The target is a DUF3127 domain-containing protein from Pedobacter.

Target sequence: MAKIELKGYILTVNQPETVGEKNTAKQTIIFKVPGYVDGFGDKKGQDEEWPLDILGDNVSKLNMTRDHQGKKAKCIVYVNGQKFTRKTDNTEGWIINAKLHEIQVFDDKPAQSSAPNNTGSTNSNW

Starting minibinder: SNSIEDFLAGFTAEDVLSFAYSVLTQLFGMSPAGRRFFNRVQDLLSNGKKRDAEKYISDKVEEQ

All structures and binding effects described here are computed predictions, not measurements.

Following F38W, in the binder's third helix, predicted binding is essentially unaltered. The phenylalanine lies against target V19 and G20, whereas the tryptophan touches V19, T24 and W126 and hydrogen-bonds to the V19 backbone. Meanwhile, binder Q42 loses its own bond to that backbone, and binder N39 loses one to target E21. Gains and losses seem to cancel, and the starting design stays.

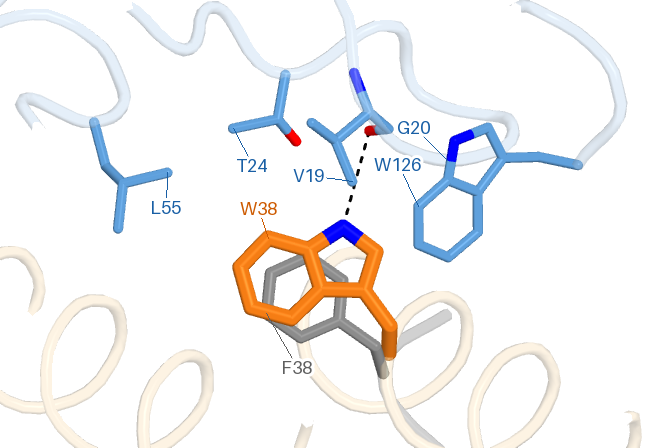
F38W near target V19, G20, T24 and W126, with the old side chain in gray, the new one in orange and target residues in blue. Dashes in these pictures mark polar contacts in a single prediction; the discussion ignores those that don't recur across predictions.

For the D15E+E62D+Q64T variant, the predicted strength of binding shrinks sharply, and no reliable complex emerges. In the starting design, binder D15 and E62 form salt bridges with target K99 and K87 respectively, while Q64 only grazes the target. Both acidic changes keep the charge but alter its reach, which may matter, although the three changes cannot be separated.

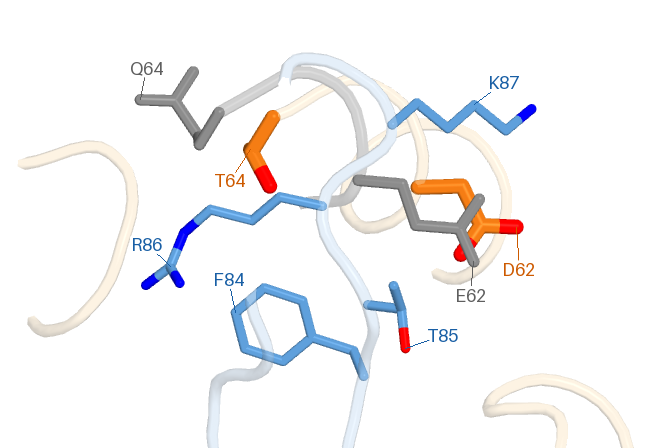
E62D and Q64T beside target F84, T85, R86 and K87.

Variant V61K gives a large loss in predicted affinity, with no dependable binding pose. The valine, in the binder's fourth helix, rests against target F84. A lysine probably brings charge into a hydrophobic contact, and does so close to the target's positively charged K87.

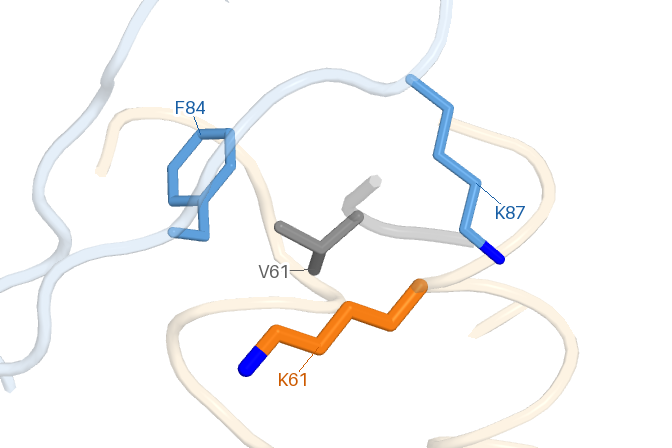
V61K laid onto the earlier design's pose, with target F84 and K87.

If the binder undergoes E14N+Q42E, its complex is expected to form more readily. In the second helix, E14 only brushes target N58, but N14 hydrogen-bonds to the backbone of target L55. In the third, E42 gives up the glutamine's bond to the target V19 backbone, keeps those to E21, K22 and the T24 side chain, and adds the T24 backbone. A carboxylate is well suited to a loop that offers backbone NH groups and a hydroxyl. Either change could be responsible, and both are carried forward despite the loss of binder D15's salt bridge to target K99.

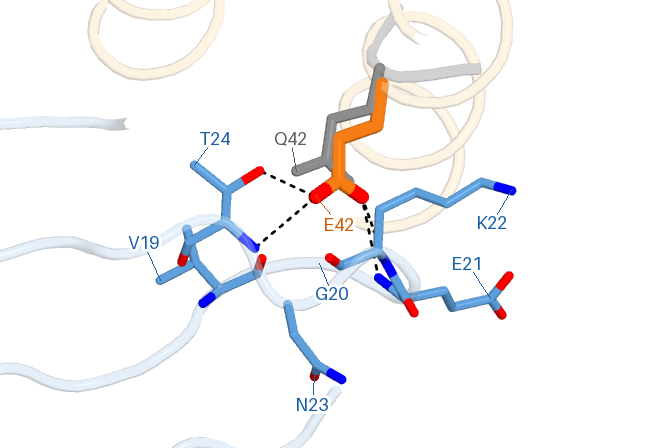
Q42E against the target segment from V19 to T24.

Following N2D+D43V, predicted binding is reduced relative to the best design so far. Binder N2 has a backbone hydrogen bond with target Q82, whereas D2 makes no lasting contact. Valine at 43 cannot replace the aspartate's salt bridge with target K22 and hardly reaches that residue. Either loss could explain the decline.

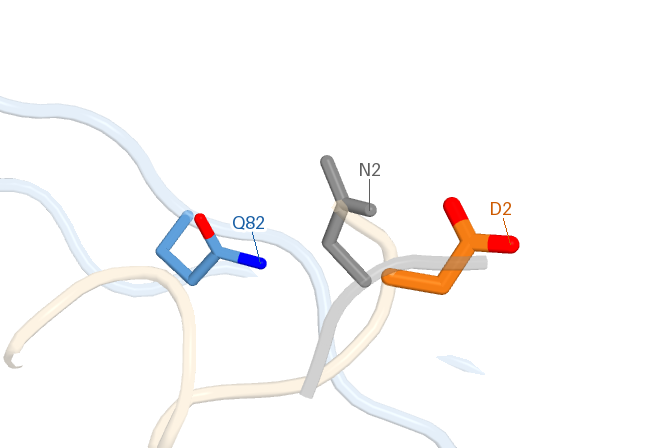
N2D beside target Q82.

For the F7W+F38M variant, the predicted strength of binding falls steeply, and the binder cannot be placed with confidence. F7, in the first helix, lies against target N80 and Q82, while binder F38 now touches target V19, G20 and W126. Tryptophan may be too bulky at the first site, or methionine a poor substitute for a flat ring at the second.

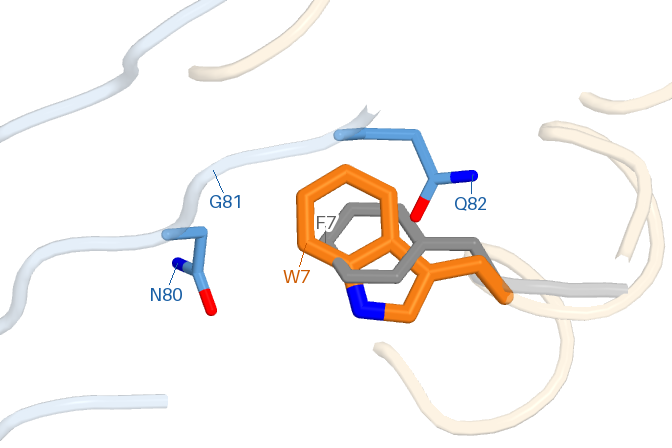
F7W superimposed on the earlier design's pose, with target N80, G81 and Q82.

Variant F38W, now made alongside N14 and E42, gives a gain in predicted affinity. As before, the indole touches target V19, T24 and W126 and hydrogen-bonds to the V19 backbone, which phenylalanine cannot do. Binder D15 also recovers its salt bridge with target K99, and binder F11 and L17 pick up target M1 and L55. The background plausibly explains the different outcome: Q42 had a bond to V19 to lose when tryptophan arrived, and E42 has none. W38 is kept.

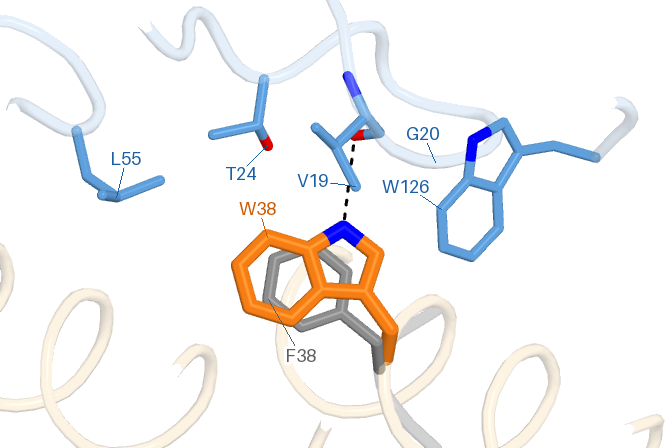
F38W with target V19, G20, T24, L55 and W126.

If the binder undergoes D15W+Y21A+M30V, its complex is predicted to form far less readily, and no trustworthy pose is found. Binder Y21 covers target V19, K26 and L55 and hydrogen-bonds to K26, roles that alanine is too small to fill. The variant also removes D15's charge pairing with target K99 and shortens the residue touching target W126, so the tyrosine is only one suspect.

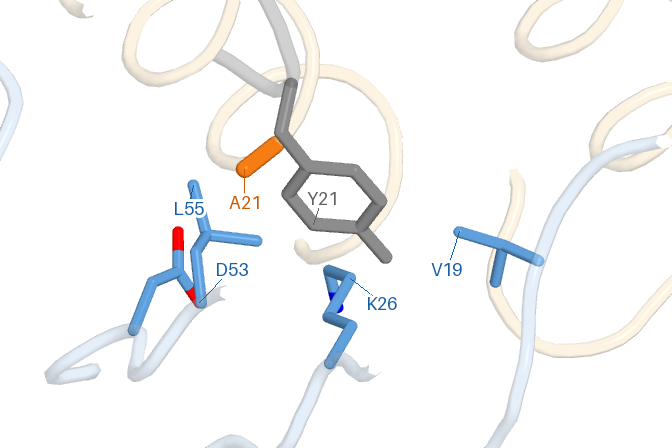
Y21A facing target V19, K26, D53 and L55.

Following R35L, modelled binding is weakened. The arginine, in the binder's third helix, lies against target W126, and leucine makes no persistent contact. A long, cationic side chain can stack favorably on an indole, so leucine probably lacks the reach or the charge. Binder L17 and V61 also lose touch with target L55 and I95 respectively.

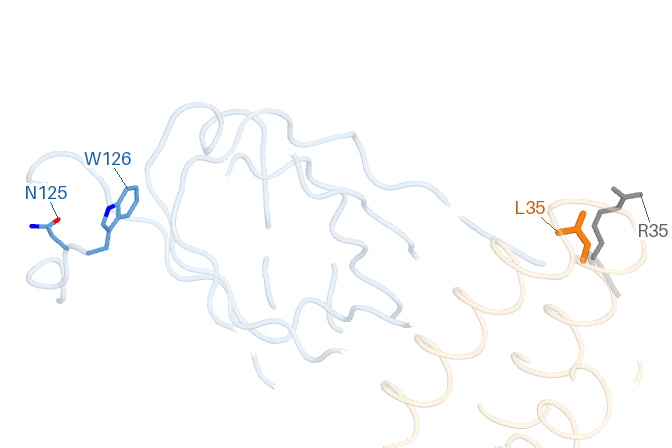
R35L next to target N125 and W126.

For the D43P variant, the predicted strength of binding shrinks. Proline still touches target K22, but the salt bridge is gone, as is binder N39's hydrogen bond to the target E21 side chain. Proline may also strain the third helix. Since the variant carrying valine here declined too, the lost charge pair is a reasonable common explanation.

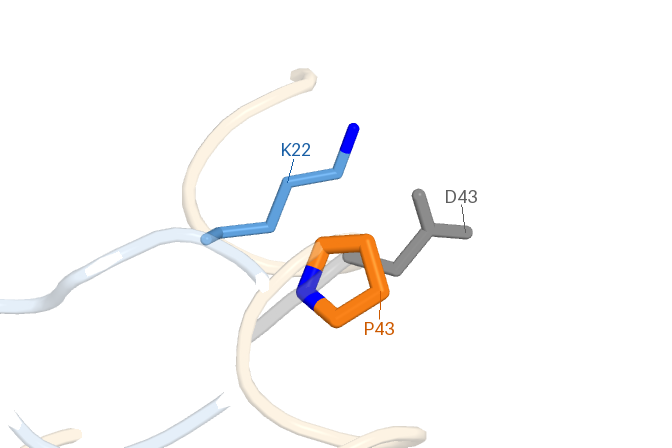
D43P beside target K22.

Variant D15E+Q26D+E63D gives a loss in predicted affinity. Binder E15 still touches target K99 but forms no salt bridge. Binder Q26, in the second helix, hydrogen-bonds to the backbone of target I96, which the shorter aspartate scarcely reaches. D63 gains a salt bridge with target K87, apparently too little to compensate.

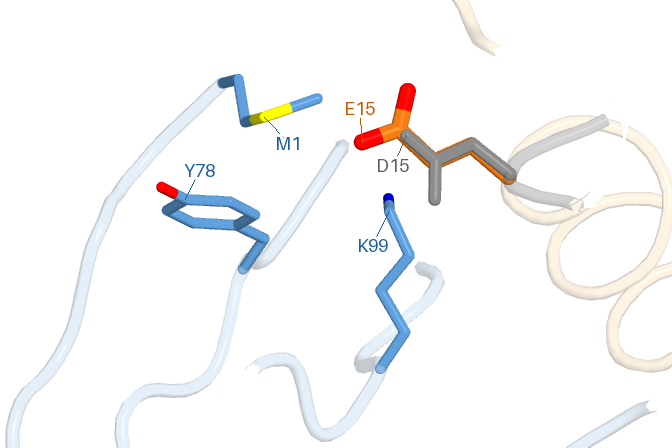
D15E with target M1, Y78 and K99.

If the binder undergoes L27I+V61L+E62A, its complex is expected to form more readily. Binder I27 and L61 meet target F84 and I95 just as their predecessors did, perhaps with a closer hydrophobic fit. A62 gives up the salt bridge with target K87 but retains the backbone-to-backbone hydrogen bond, so that charge pair is dispensable here. Nearby, binder Q64 now leans on target R86 and makes a backbone hydrogen bond with T88. No single change can be credited, and all three join the best design so far.

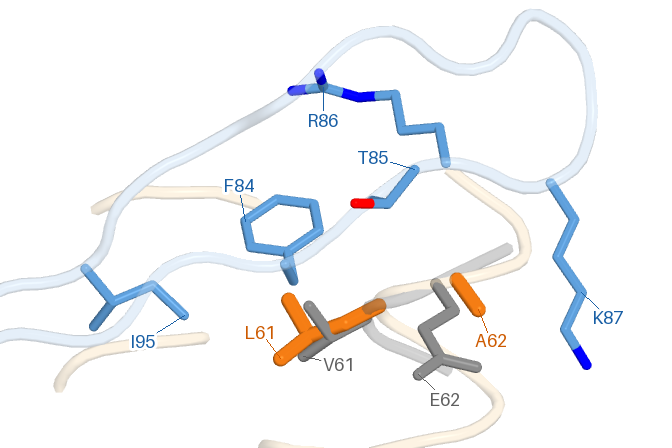
V61L and E62A against target F84, T85, R86, K87 and I95.

Following F7Y+Q26R+A62P, predicted binding is greatly reduced, leaving no credible pose. The changes add a hydroxyl to the ring beside target N80 and Q82, replace the glutamine bonded to target I96, and put proline where the binder's backbone pairs with target K87. Proline lacks an amide hydrogen and could disrupt that pairing, but the other changes may also contribute.

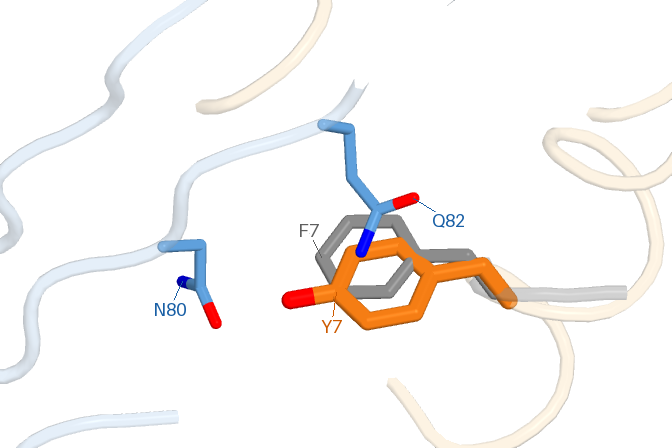
F7Y laid onto the earlier design's pose, with target N80 and Q82.

For the Q26N variant, the predicted strength of binding drops. Asparagine keeps the amide but is one methylene shorter, and the hydrogen bond to the target I96 backbone disappears. Binder I27 and L61 also lose contact with target I95. Together with the aspartate tried earlier, this suggests that the position needs glutamine's reach.

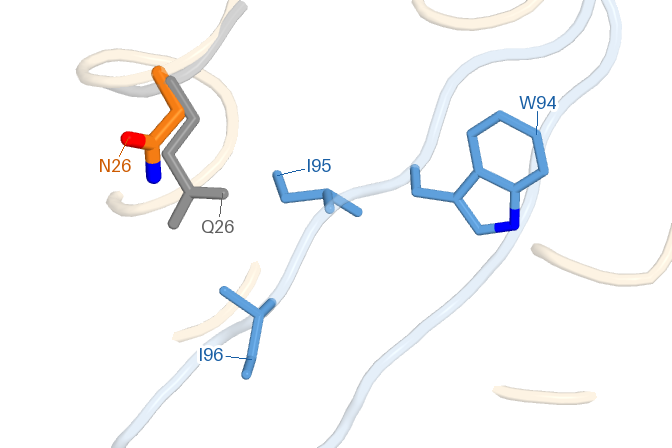
Q26N alongside target W94, I95 and I96.

Variant L24E+E63D brings a loss in predicted affinity. Binder L24 and E63 only skim target W126 and T88, and their replacements do little at the interface, with D63 forming no salt bridge this time. Binder D15 loses its bridge to target K99, but the contacts at the changed positions do not explain the result. A charge at 24 might disturb the binder's own packing.

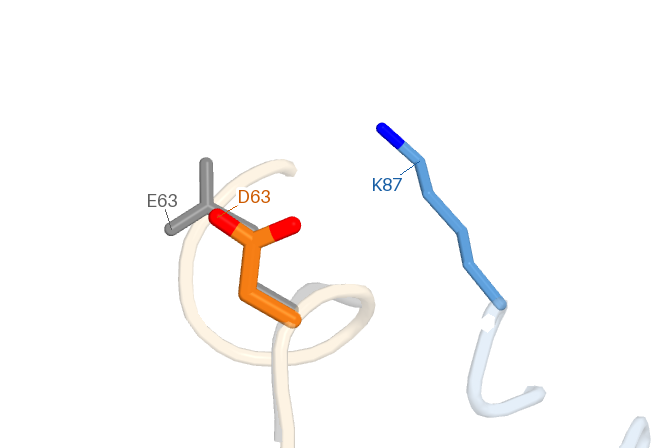
E63D near target K87.

If the binder undergoes I4Y+F11D+E42N, its complex is predicted to form much less readily, and the model settles on no reliable arrangement. Binder I4 sits against target Q82 and F84, F11 touches target M1, and E42 bonds to the target backbone from E21 through T24. A bulkier residue at 4, a charge at 11 and a shorter, neutral residue at 42 could each do harm.

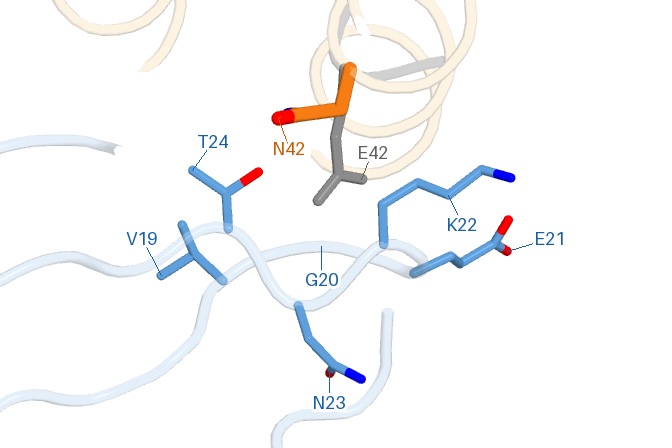
E42N superimposed on the earlier design's pose, with target V19 through T24.

Following F19V+M30Q, predicted binding is diminished. In the binder's second helix, F19 spans target I95 and N97, whereas valine reaches only N97. In the following loop, glutamine fails to keep the methionine's contact with target W126. Both changes give up hydrophobic contact, which new hydrogen bonds from binder N14 to target N58 and K99 do not appear to repay.

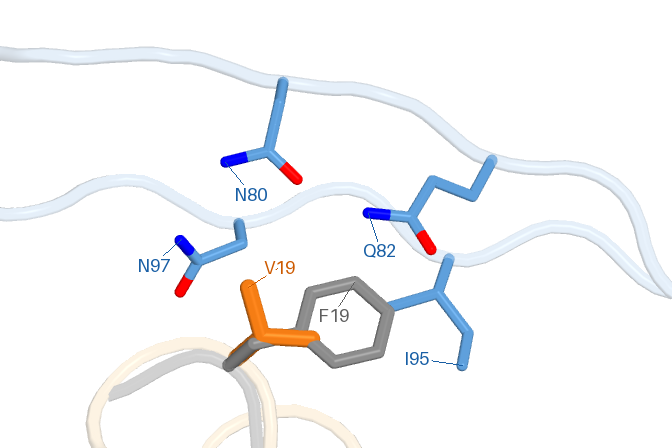
F19V facing target N80, Q82, I95 and N97.

For the E42H variant, the predicted strength of binding shrinks dramatically. Histidine still touches target K22 and hydrogen-bonds to the T24 side chain, but every bond from this position to the backbone of target E21 through T24 is lost. An imidazole presumably cannot gather those NH groups as a carboxylate does. As the only change, it shows how much the modelled complex depends on this position.

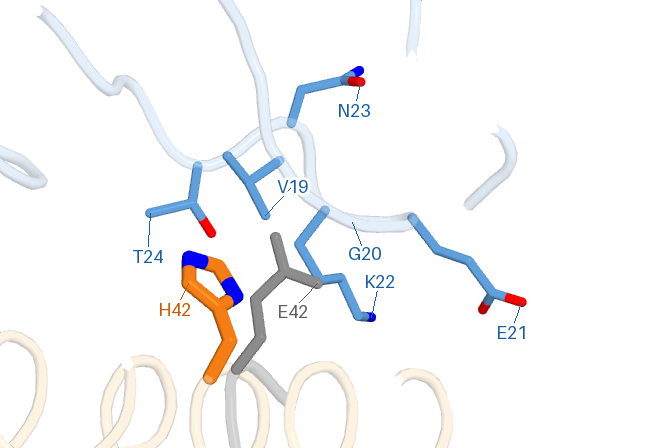
E42H against the target segment from V19 to T24.

Variant S18T+W38I+N39H gives a large loss in predicted affinity, and its placement on the target becomes uncertain. Binder S18 hydrogen-bonds to target N97, W38 to the target V19 backbone, and N39 to the target E21 backbone. Isoleucine certainly cannot supply the indole's bond, and the larger residues at 18 and 39 may crowd their partners, so the cause is unresolved.

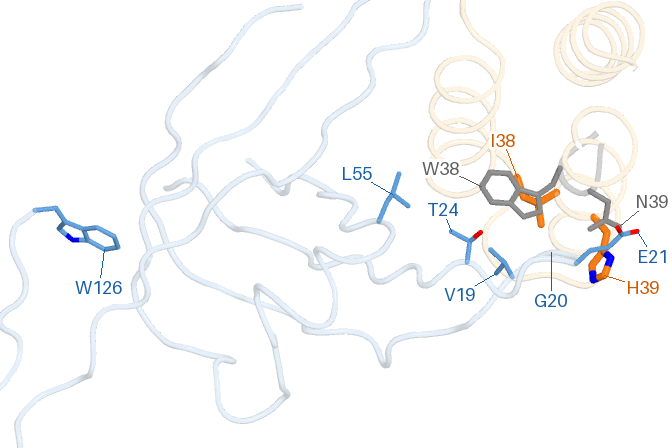
W38I and N39H with target V19, G20, E21, T24 and W126.

The best design overall carries E14N+L27I+F38W+Q42E+V61L+E62A. It has a confidently modelled interface and is predicted to bind far better than the starting design.

Final sequence: SNSIEDFLAGFTANDVLSFAYSVLTQIFGMSPAGRRFWNRVEDLLSNGKKRDAEKYISDKLAEQ

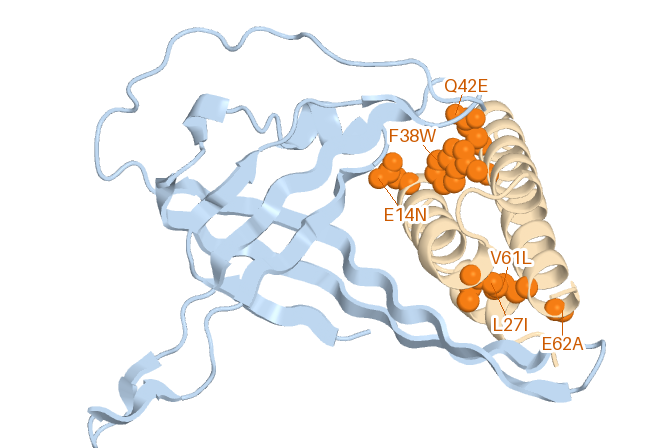
The whole final complex, with the target in pale blue, the binder in pale orange and the side chains that differ from the start as orange spheres.

The predictions favor a binder that grips the target's V19 to T24 segment with its third helix: glutamate at 42 for the backbone NH groups, tryptophan at 38 alongside it, and aspartate at 43 for target K22. Arginine at 35 is preferred to leucine against target W126. Along the target's strands, the favored design has glutamine at 26 reaching the I96 backbone, hydrophobic residues at 27 and 61 covering F84 and I95, and a backbone at 62 that pairs with K87 without needing an acidic side chain. It also keeps aromatic residues at binder 7, 19 and 21 and asparagine at 14, though these were varied only in combination. The clearest things to avoid are histidine at 42, lysine at 61, a shorter side chain at 26 and proline at 43.